Engineer: The target is a TonB C-terminal domain-containing protein from Sphingomonadales, possibly just one domain of it. Its site mixes aromatic and charged residues across helices, strands and loops.

Target sequence: MPRTSQSPAAEAPQAYGPAFTPAPGDTPQIAGSGPNGEPLYAARWYRRPYDDELAGYLSTAQGPGWGLIDCRTAPDFRVEDCVVVGESPRGSGLGKAVQAAAWQFKVRPPQRGGRPMVGEWVRIRIDYQLRPRANRFEG

Starting antibody Fv, heavy and light chains: VH: EVQLVQSGAEVKKPGESLRISCKGSGYTFDLGISTWVRQMPGKGLEWMGRINYFINKKNYSPSFQGHVTISADKSISTAYLQWSSLKASDTAMYYCARGKESSDLDLTYWGQGTLVTVSS VL: DIQMTQSPSSLSASVGDRVTITCRASQSIDDHLNWYQQKPGKAPKLLIYAASYLQSGVPSRFSGSGSGTDFTLTISSLQPEDFATYYCQQDYNYPPLTFGQGTKVEIK

Predicted structure:
Amino acid sequence: MPRTSQSPAAEAPQAYGPAFTPAPGDTPQIAGSGPNGEPLYAARWYRRPYDDELAGYLSTAQGPGWGLIDCRTAPDFRVEDCVVVGESPRGSGLGKAVQAAAWQFKVRPPQRGGRPMVGEWVRIRIDYQLRPRANRFEG
Amino acid sequence: EVQLVQSGAEVKKPGESLRISCKGSGYTFDLGISTWVRQMPGKGLEWMGRINYFINKKNYSPSFQGHVTISADKSISTAYLQWSSLKASDTAMYYCARGKESSDLDLTYWGQGTLVTVSS
Amino acid sequence: DIQMTQSPSSLSASVGDRVTITCRASQSIDDHLNWYQQKPGKAPKLLIYAASYLQSGVPSRFSGSGSGTDFTLTISSLQPEDFATYYCQQDYNYPPLTFGQGTKVEIK
Repeated sequence: MPRTSQSPAAEAPQAYGPAFTPAPGDTPQIAGSGPNGEPLYAARWYRRPYDDELAGYLSTAQGPGWGLIDCRTAPDFRVEDCVVVGESPRGSGLGKAVQAAAWQFKVRPPQRGGRPMVGEWVRIRIDYQLRPRANRFEG
Repeated sequence: EVQLVQSGAEVKKPGESLRISCKGSGYTFDLGISTWVRQMPGKGLEWMGRINYFINKKNYSPSFQGHVTISADKSISTAYLQWSSLKASDTAMYYCARGKESSDLDLTYWGQGTLVTVSS
Repeated sequence: DIQMTQSPSSLSASVGDRVTITCRASQSIDDHLNWYQQKPGKAPKLLIYAASYLQSGVPSRFSGSGSGTDFTLTISSLQPEDFATYYCQQDYNYPPLTFGQGTKVEIK
């Protein structure tokens, strides 16, 4: 369970280390911040987007690779105000492709003490793999 | 406010064709999914299928695959359910529905229903 | 296909009673379960989504619980306007999404 893509080897023996001790089921805060310095959380899917629903967006980019966006959680598992925070390969367009697809995402809001924290920011990573063993995506 | 307004009740004979409609307002139709649900007289709810307008993808319940066609006209924000050849067993109430935003996972908004009666 | 089985198929209760309706899935659906209310002559209305989240505008006397295969809709103090048929619906497997057969609640 990665708390962040930046520093998996540095997962502390204690789960969090800050003054706030998360309860079981709390969504881990991750390194980084939202666009205005907001706390940032790991995203959890309510419903992963269907592969064919993503294909029209991701095929416009130069994959394989990944796109990374930060989004504000909204009611009913939606996300809003997404910003691109990274992509690989650089210049692939995957960040923007993921951002464009984000209206379809169903993401659980971060939780604390059993309560959903709608309005908090999450980081979403989408990996684009072109080639199952038998098929090629021809974009 | 999101509204779904369906076409009026229909009385038909077996073998006839029919198209019923569901006009939406109060949301961005192009980023939507419309779902059709059947309720036979005195019976429960049955998911028939959906259309995702953004990617032009349709999914049907196996019970309805090949018997009905789901379609839409984005220019007038309208979804359709169509039969090429009605059966008496198609007598039912038909609802259109959609979820919040681009989802049919929870059906938040419902049309008023269209009663279709198919009798000899 | 995931089958959804509701229990009981009907019940009668008095105003003020606590009413419990159950829904069982034929396989685990995690928390991907919705509850709907349908009054006679009306379209269904979403009450609960994701097993336990109350839909906006729904009275707080309604609550949902459960995960995996067993789910419960509870009305803490039955009101006259709660006379209706209640349906559960899974959205874990797609397609088809499936509904339970319904539970009719009658006020006595």

Analyst: Every structure and outcome here is computed, and none is confirmed by experiment. Numbering runs sequentially along each chain.

Engineer: Is binding better after heavy K57R?

Analyst: No, it is predicted to be worse. The lysine lies against target D52 and forms a salt bridge, whereas the arginine variant has no reliable pose. Keeping the charge is apparently not enough, so the start remains our reference, the best design so far.

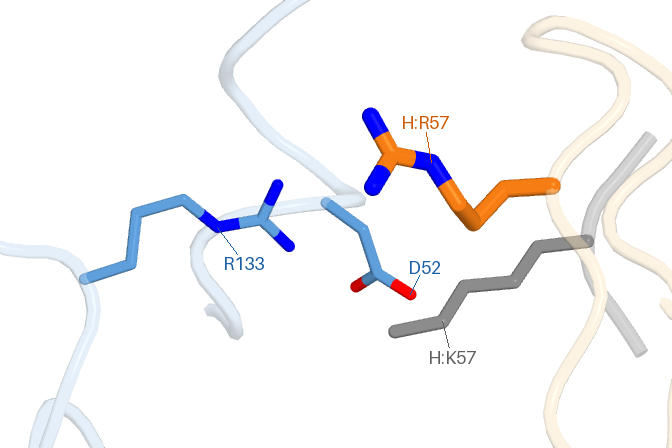
Heavy K57R with target D52 and R133, showing the old side chain in gray, the new in orange and target residues in blue. Only one of the repeated predictions is pictured each time, with dashes for its possible hydrogen bonds; only those that persist from model to model count as bonds in the text.

Engineer: Estimate what heavy F54Y+K57D does to binding.

Analyst: It likely impairs it. Heavy F54 originally rests against target Y57 and W103, but the variant cannot be placed confidently. Aspartate may repel target D52, though the added tyrosine hydroxyl could also matter.

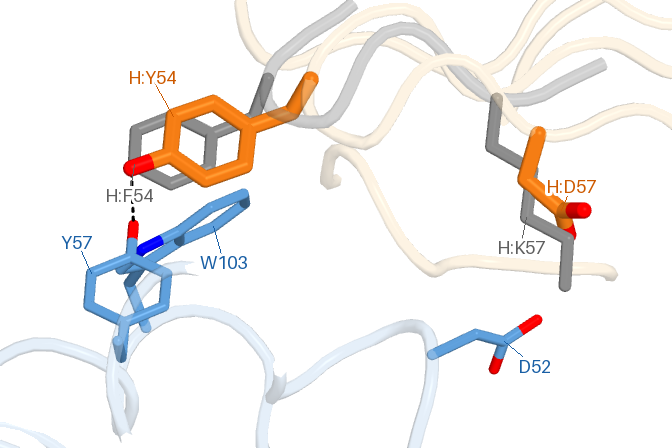
Heavy F54Y+K57D with target D52, Y57 and W103.

Engineer: What does heavy L105I + light H32Y do to affinity?

Analyst: It sharply reduces predicted affinity. In the reference, heavy L105 contacts target Y46 and R47, while light H32 touches Y46 and hydrogen-bonds to its backbone. With no dependable new pose, neither the altered branching nor the larger ring can be singled out.

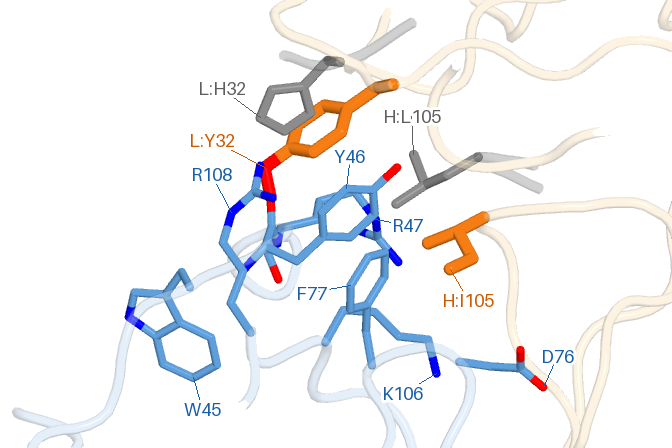
Heavy L105I + light H32Y with target W45, Y46, R47, D76, F77, K106 and R108.

Engineer: Will the target be bound less tightly after heavy L31R+L105Y?

Analyst: No, more tightly in the prediction, so this becomes the reference. Arginine keeps the leucine's contact with target W103, plausibly because a cation suits an aromatic ring. Heavy 105 keeps target R47 and trades Y46 for Y50. The pose shifts, adding salt bridges from light D30 to target R108 and light D91 to target R47. Either edit could be responsible.

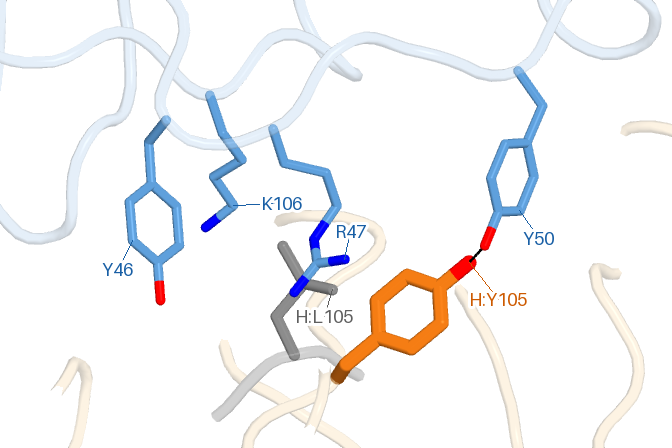
Heavy L105Y with target Y46, R47, Y50 and K106.

Engineer: Should heavy Y105P + light H32D go into affinity maturation?

Analyst: No, it seems to undermine modelled binding severely. It removes the tyrosine ring lying against target R47 and Y50, and the histidine that hydrogen-bonds to target Y46. Those losses may explain it, but no trustworthy pose shows what replaces them.

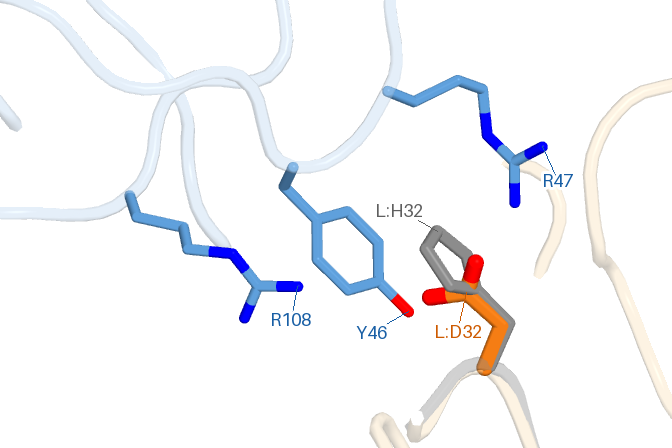
Light H32D, laid onto the earlier design's pose, with target Y46, R47 and R108.

Engineer: Would you expect heavy S103L to help engage the target?

Analyst: Yes, it should help, and it joins the reference. Serine only grazes target W103 and Q104, while leucine settles against both. The larger nonpolar side chain probably fills space that serine leaves open.

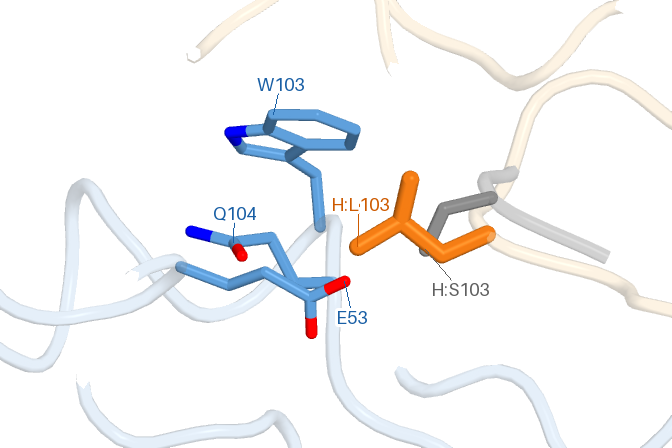
Heavy S103L with target E53, W103 and Q104.

Engineer: Is binding better after heavy T108D, or not?

Analyst: It is computed to be worse, so threonine stays. Neither residue holds a steady contact with the target, leaving this step unexplained.

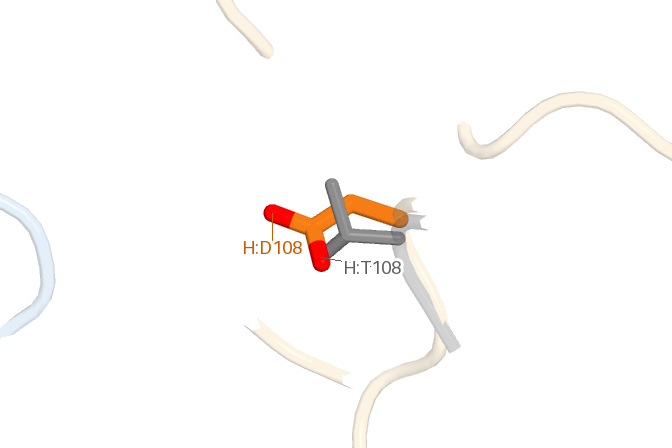
Heavy T108D, with no target residue close enough to draw.

Engineer: Does heavy Y53P+K57R improve, impair or maintain binding?

Analyst: It likely maintains it, and the reference stands. Heavy 53 has no lasting target contact either way. Arginine keeps the bridge to target D52, adds one to E53 and touches Y50, while light Y49 gains packing against target D76. These extra contacts bring no evident net benefit.

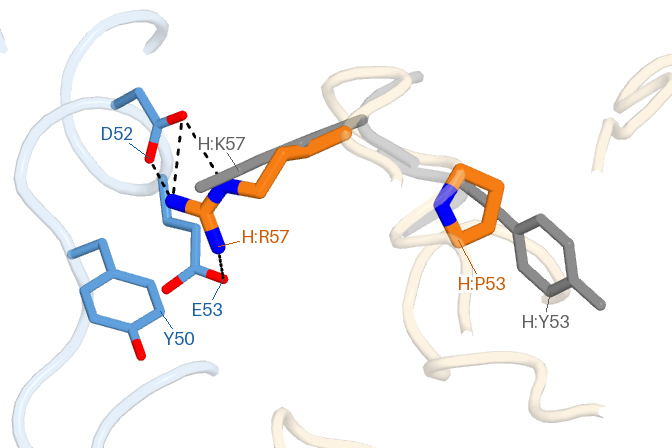
Heavy Y53P+K57R with target Y50, D52 and E53.

Engineer: What happens to affinity with light D31E+Y53R?

Analyst: It is predicted to fall. Glutamate preserves the salt bridge to target R108 and also reaches Y46, while arginine, like tyrosine, meets target F77. Light Y49 moves its packing from target F77 to D76. F77 may prefer an aromatic neighbour, but this step does not isolate that.

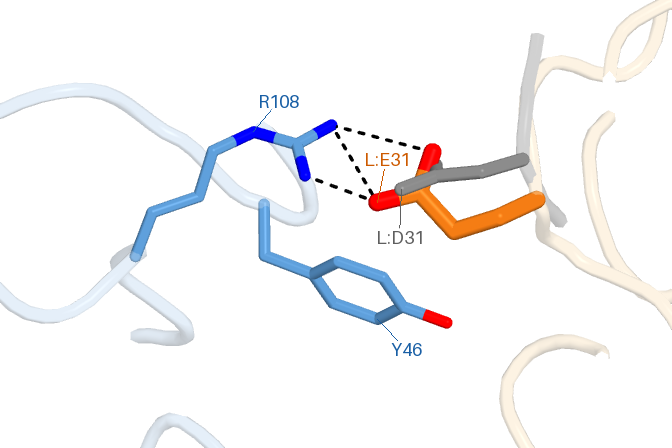
Light D31E with target Y46 and R108.

Engineer: Will the target be held less tightly after heavy F54K + light D30N?

Analyst: Yes, less tightly, as modelled. Phenylalanine sits against target Y57 and W103, but lysine only brushes Y57. Light 30 loses its faint contact with target R108, and heavy K57 stops packing against target D52. I suspect the lost aromatic contact, though the edits come together.

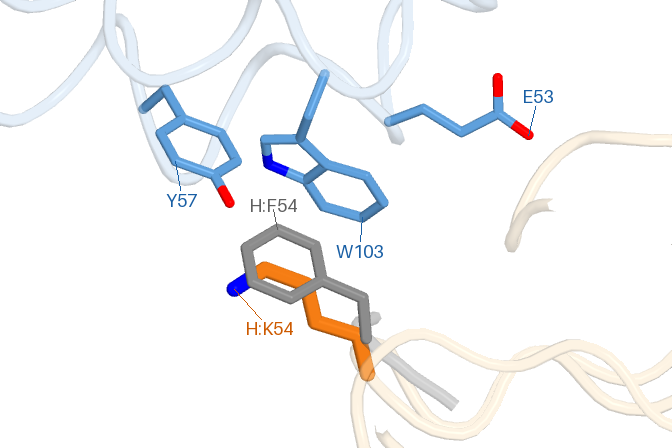
Heavy F54K with target E53, Y57 and W103.

Engineer: Does heavy F54L+Y105K belong in a maturation round?

Analyst: No, predicted binding is far worse. Leucine keeps target W103 but loses Y57. Lysine puts a positive charge beside target R47, where tyrosine had rested, and probably repels it. Also lost are heavy K57's packing against target D52 and the hydrogen bonds from heavy N52 to target E53 and light H32 to target R47.

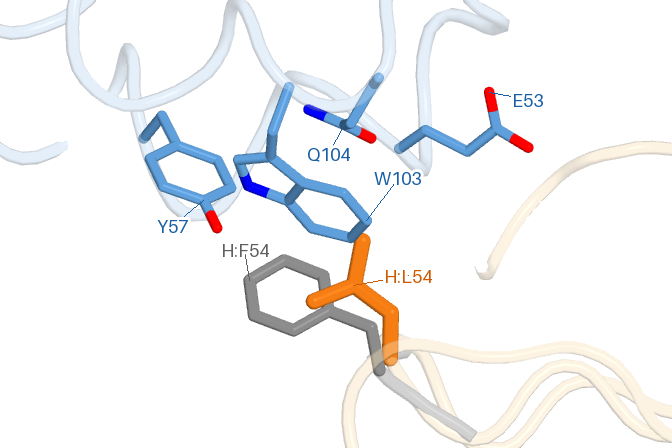
Heavy F54L with target E53, Y57, W103 and Q104.

Engineer: Would you expect heavy S102P + light Y94T to help?

Analyst: Yes, it should aid engagement, and both edits enter the reference. Proline lies against target W103, which serine hardly reaches, and its nonpolar ring may suit the tryptophan. Light 94 skims target Y50 before and after, and light Y49 loses contact with target F77. Neither edit can take sole credit.

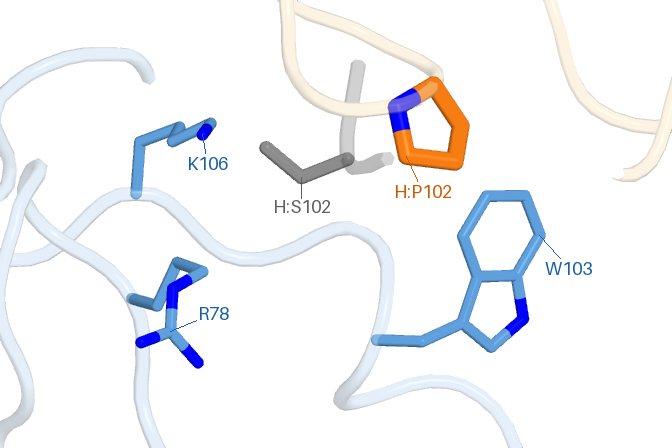
Heavy S102P with target R78, W103 and K106.

Engineer: Is binding better with heavy F54L+Y105T?

Analyst: No, it is predicted to be worse. Leucine again gives up target Y57, and threonine lacks tyrosine's steady contact with target R47. Light H32 and D91 also lose their bonds to R47, suggesting that the tyrosine helps hold that arginine in place.

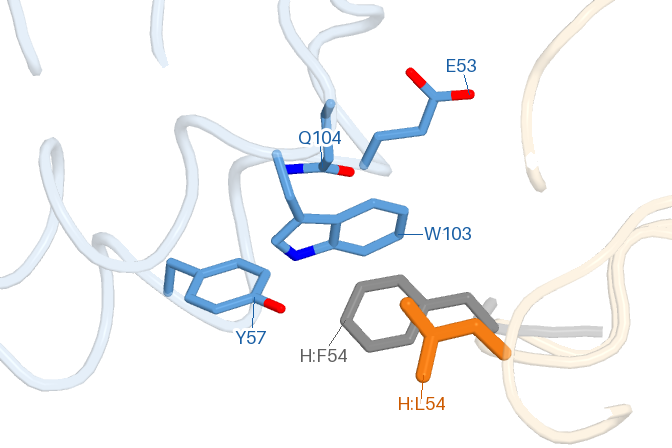
Heavy F54L with target E53, Y57, W103 and Q104.

Engineer: Estimate the effect of light P95S.

Analyst: It likely improves binding, and becomes part of the reference. Neither residue contacts the target steadily, so the effect may come through a more flexible loop. Hydrogen bonds appear from heavy Y105 to target E53 and light T94 to target Y50, and heavy L103 exchanges target W103 for E53. Light D30's bridge to target R108 and light N93's backbone hydrogen bond to target Y50 disappear.

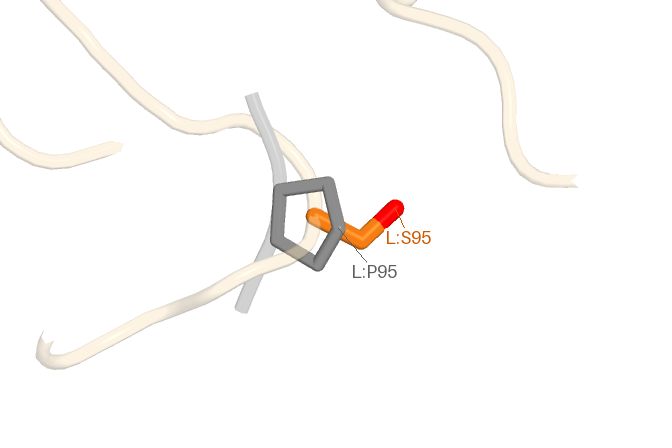
Light P95S, with no target residue close enough to draw.

Engineer: What does heavy K57R + light P96V do to affinity?

Analyst: It lowers expected affinity, so neither edit is kept. Arginine bridges to target D52 and E53 but lacks lysine's packing against D52, and light 96 has no stable target contact either way. Light T94 gains contact with target R47, while heavy Y105 loses its hydrogen bond to target E53. Arginine may compete for E53, though valine could also contribute.

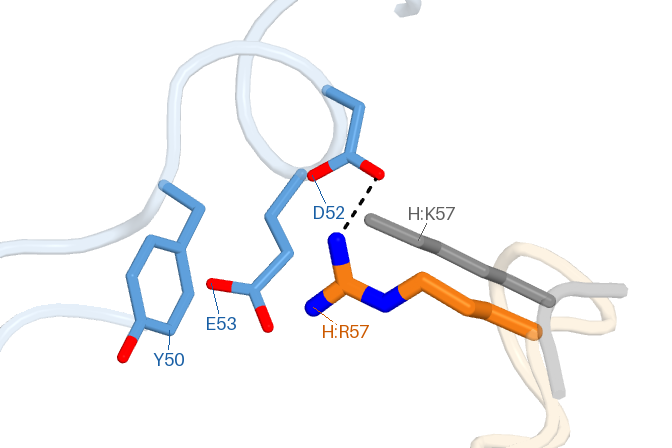
Heavy K57R with target Y50, D52 and E53.

Engineer: Which design is best overall?

Analyst: The one carrying heavy L31R+S102P+S103L+L105Y and light Y94T+P95S. It is predicted to bind far better than the start, with a confidently modelled interface.

Its sequence: VH: EVQLVQSGAEVKKPGESLRISCKGSGYTFDRGISTWVRQMPGKGLEWMGRINYFINKKNYSPSFQGHVTISADKSISTAYLQWSSLKASDTAMYYCARGKEPLDYDLTYWGQGTLVTVSS VL: DIQMTQSPSSLSASVGDRVTITCRASQSIDDHLNWYQQKPGKAPKLLIYAASYLQSGVPSRFSGSGSGTDFTLTISSLQPEDFATYYCQQDYNTSPLTFGQGTKVEIK

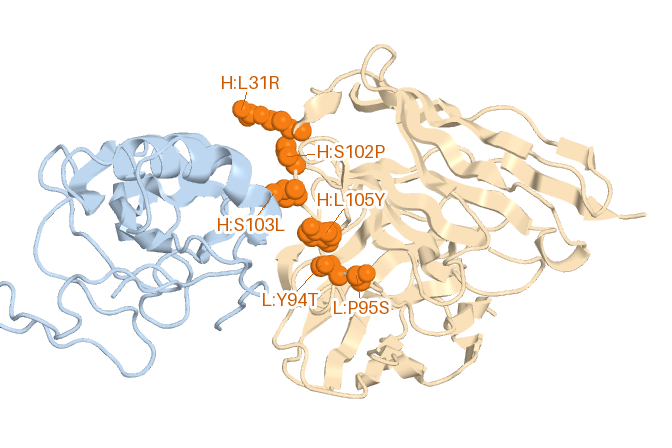
The final complex, with the target pale blue, the binder pale orange and side chains that differ from the start as orange spheres.

Engineer: What does this target want from a binder?

Analyst: The predictions favor aromatic rings at two heavy positions: F54 against target Y57 and W103, and Y105 against target R47, with a hydrogen bond to E53. They also favor packing from heavy R31 and P102 against target W103, though neither is tested alone, and leucine over serine at heavy 103 beside target Q104.

Around these, charges are complementary. Heavy K57, K100 and D104 pair with target D52, D76 and K106 respectively, and light D31 and D91 with target R108 and R47. Light H32 hydrogen-bonds to target Y46 and R47, light A50 and Y53 cover target F77, and serine at light 95 seems to help indirectly.

The predictions disfavor aspartate at heavy 108 and show no gain from arginine at heavy 57. On the evidence of paired edits, they also argue against replacing light H32, giving up the rings at heavy 54 and 105, or placing like charges beside target R47 or D52.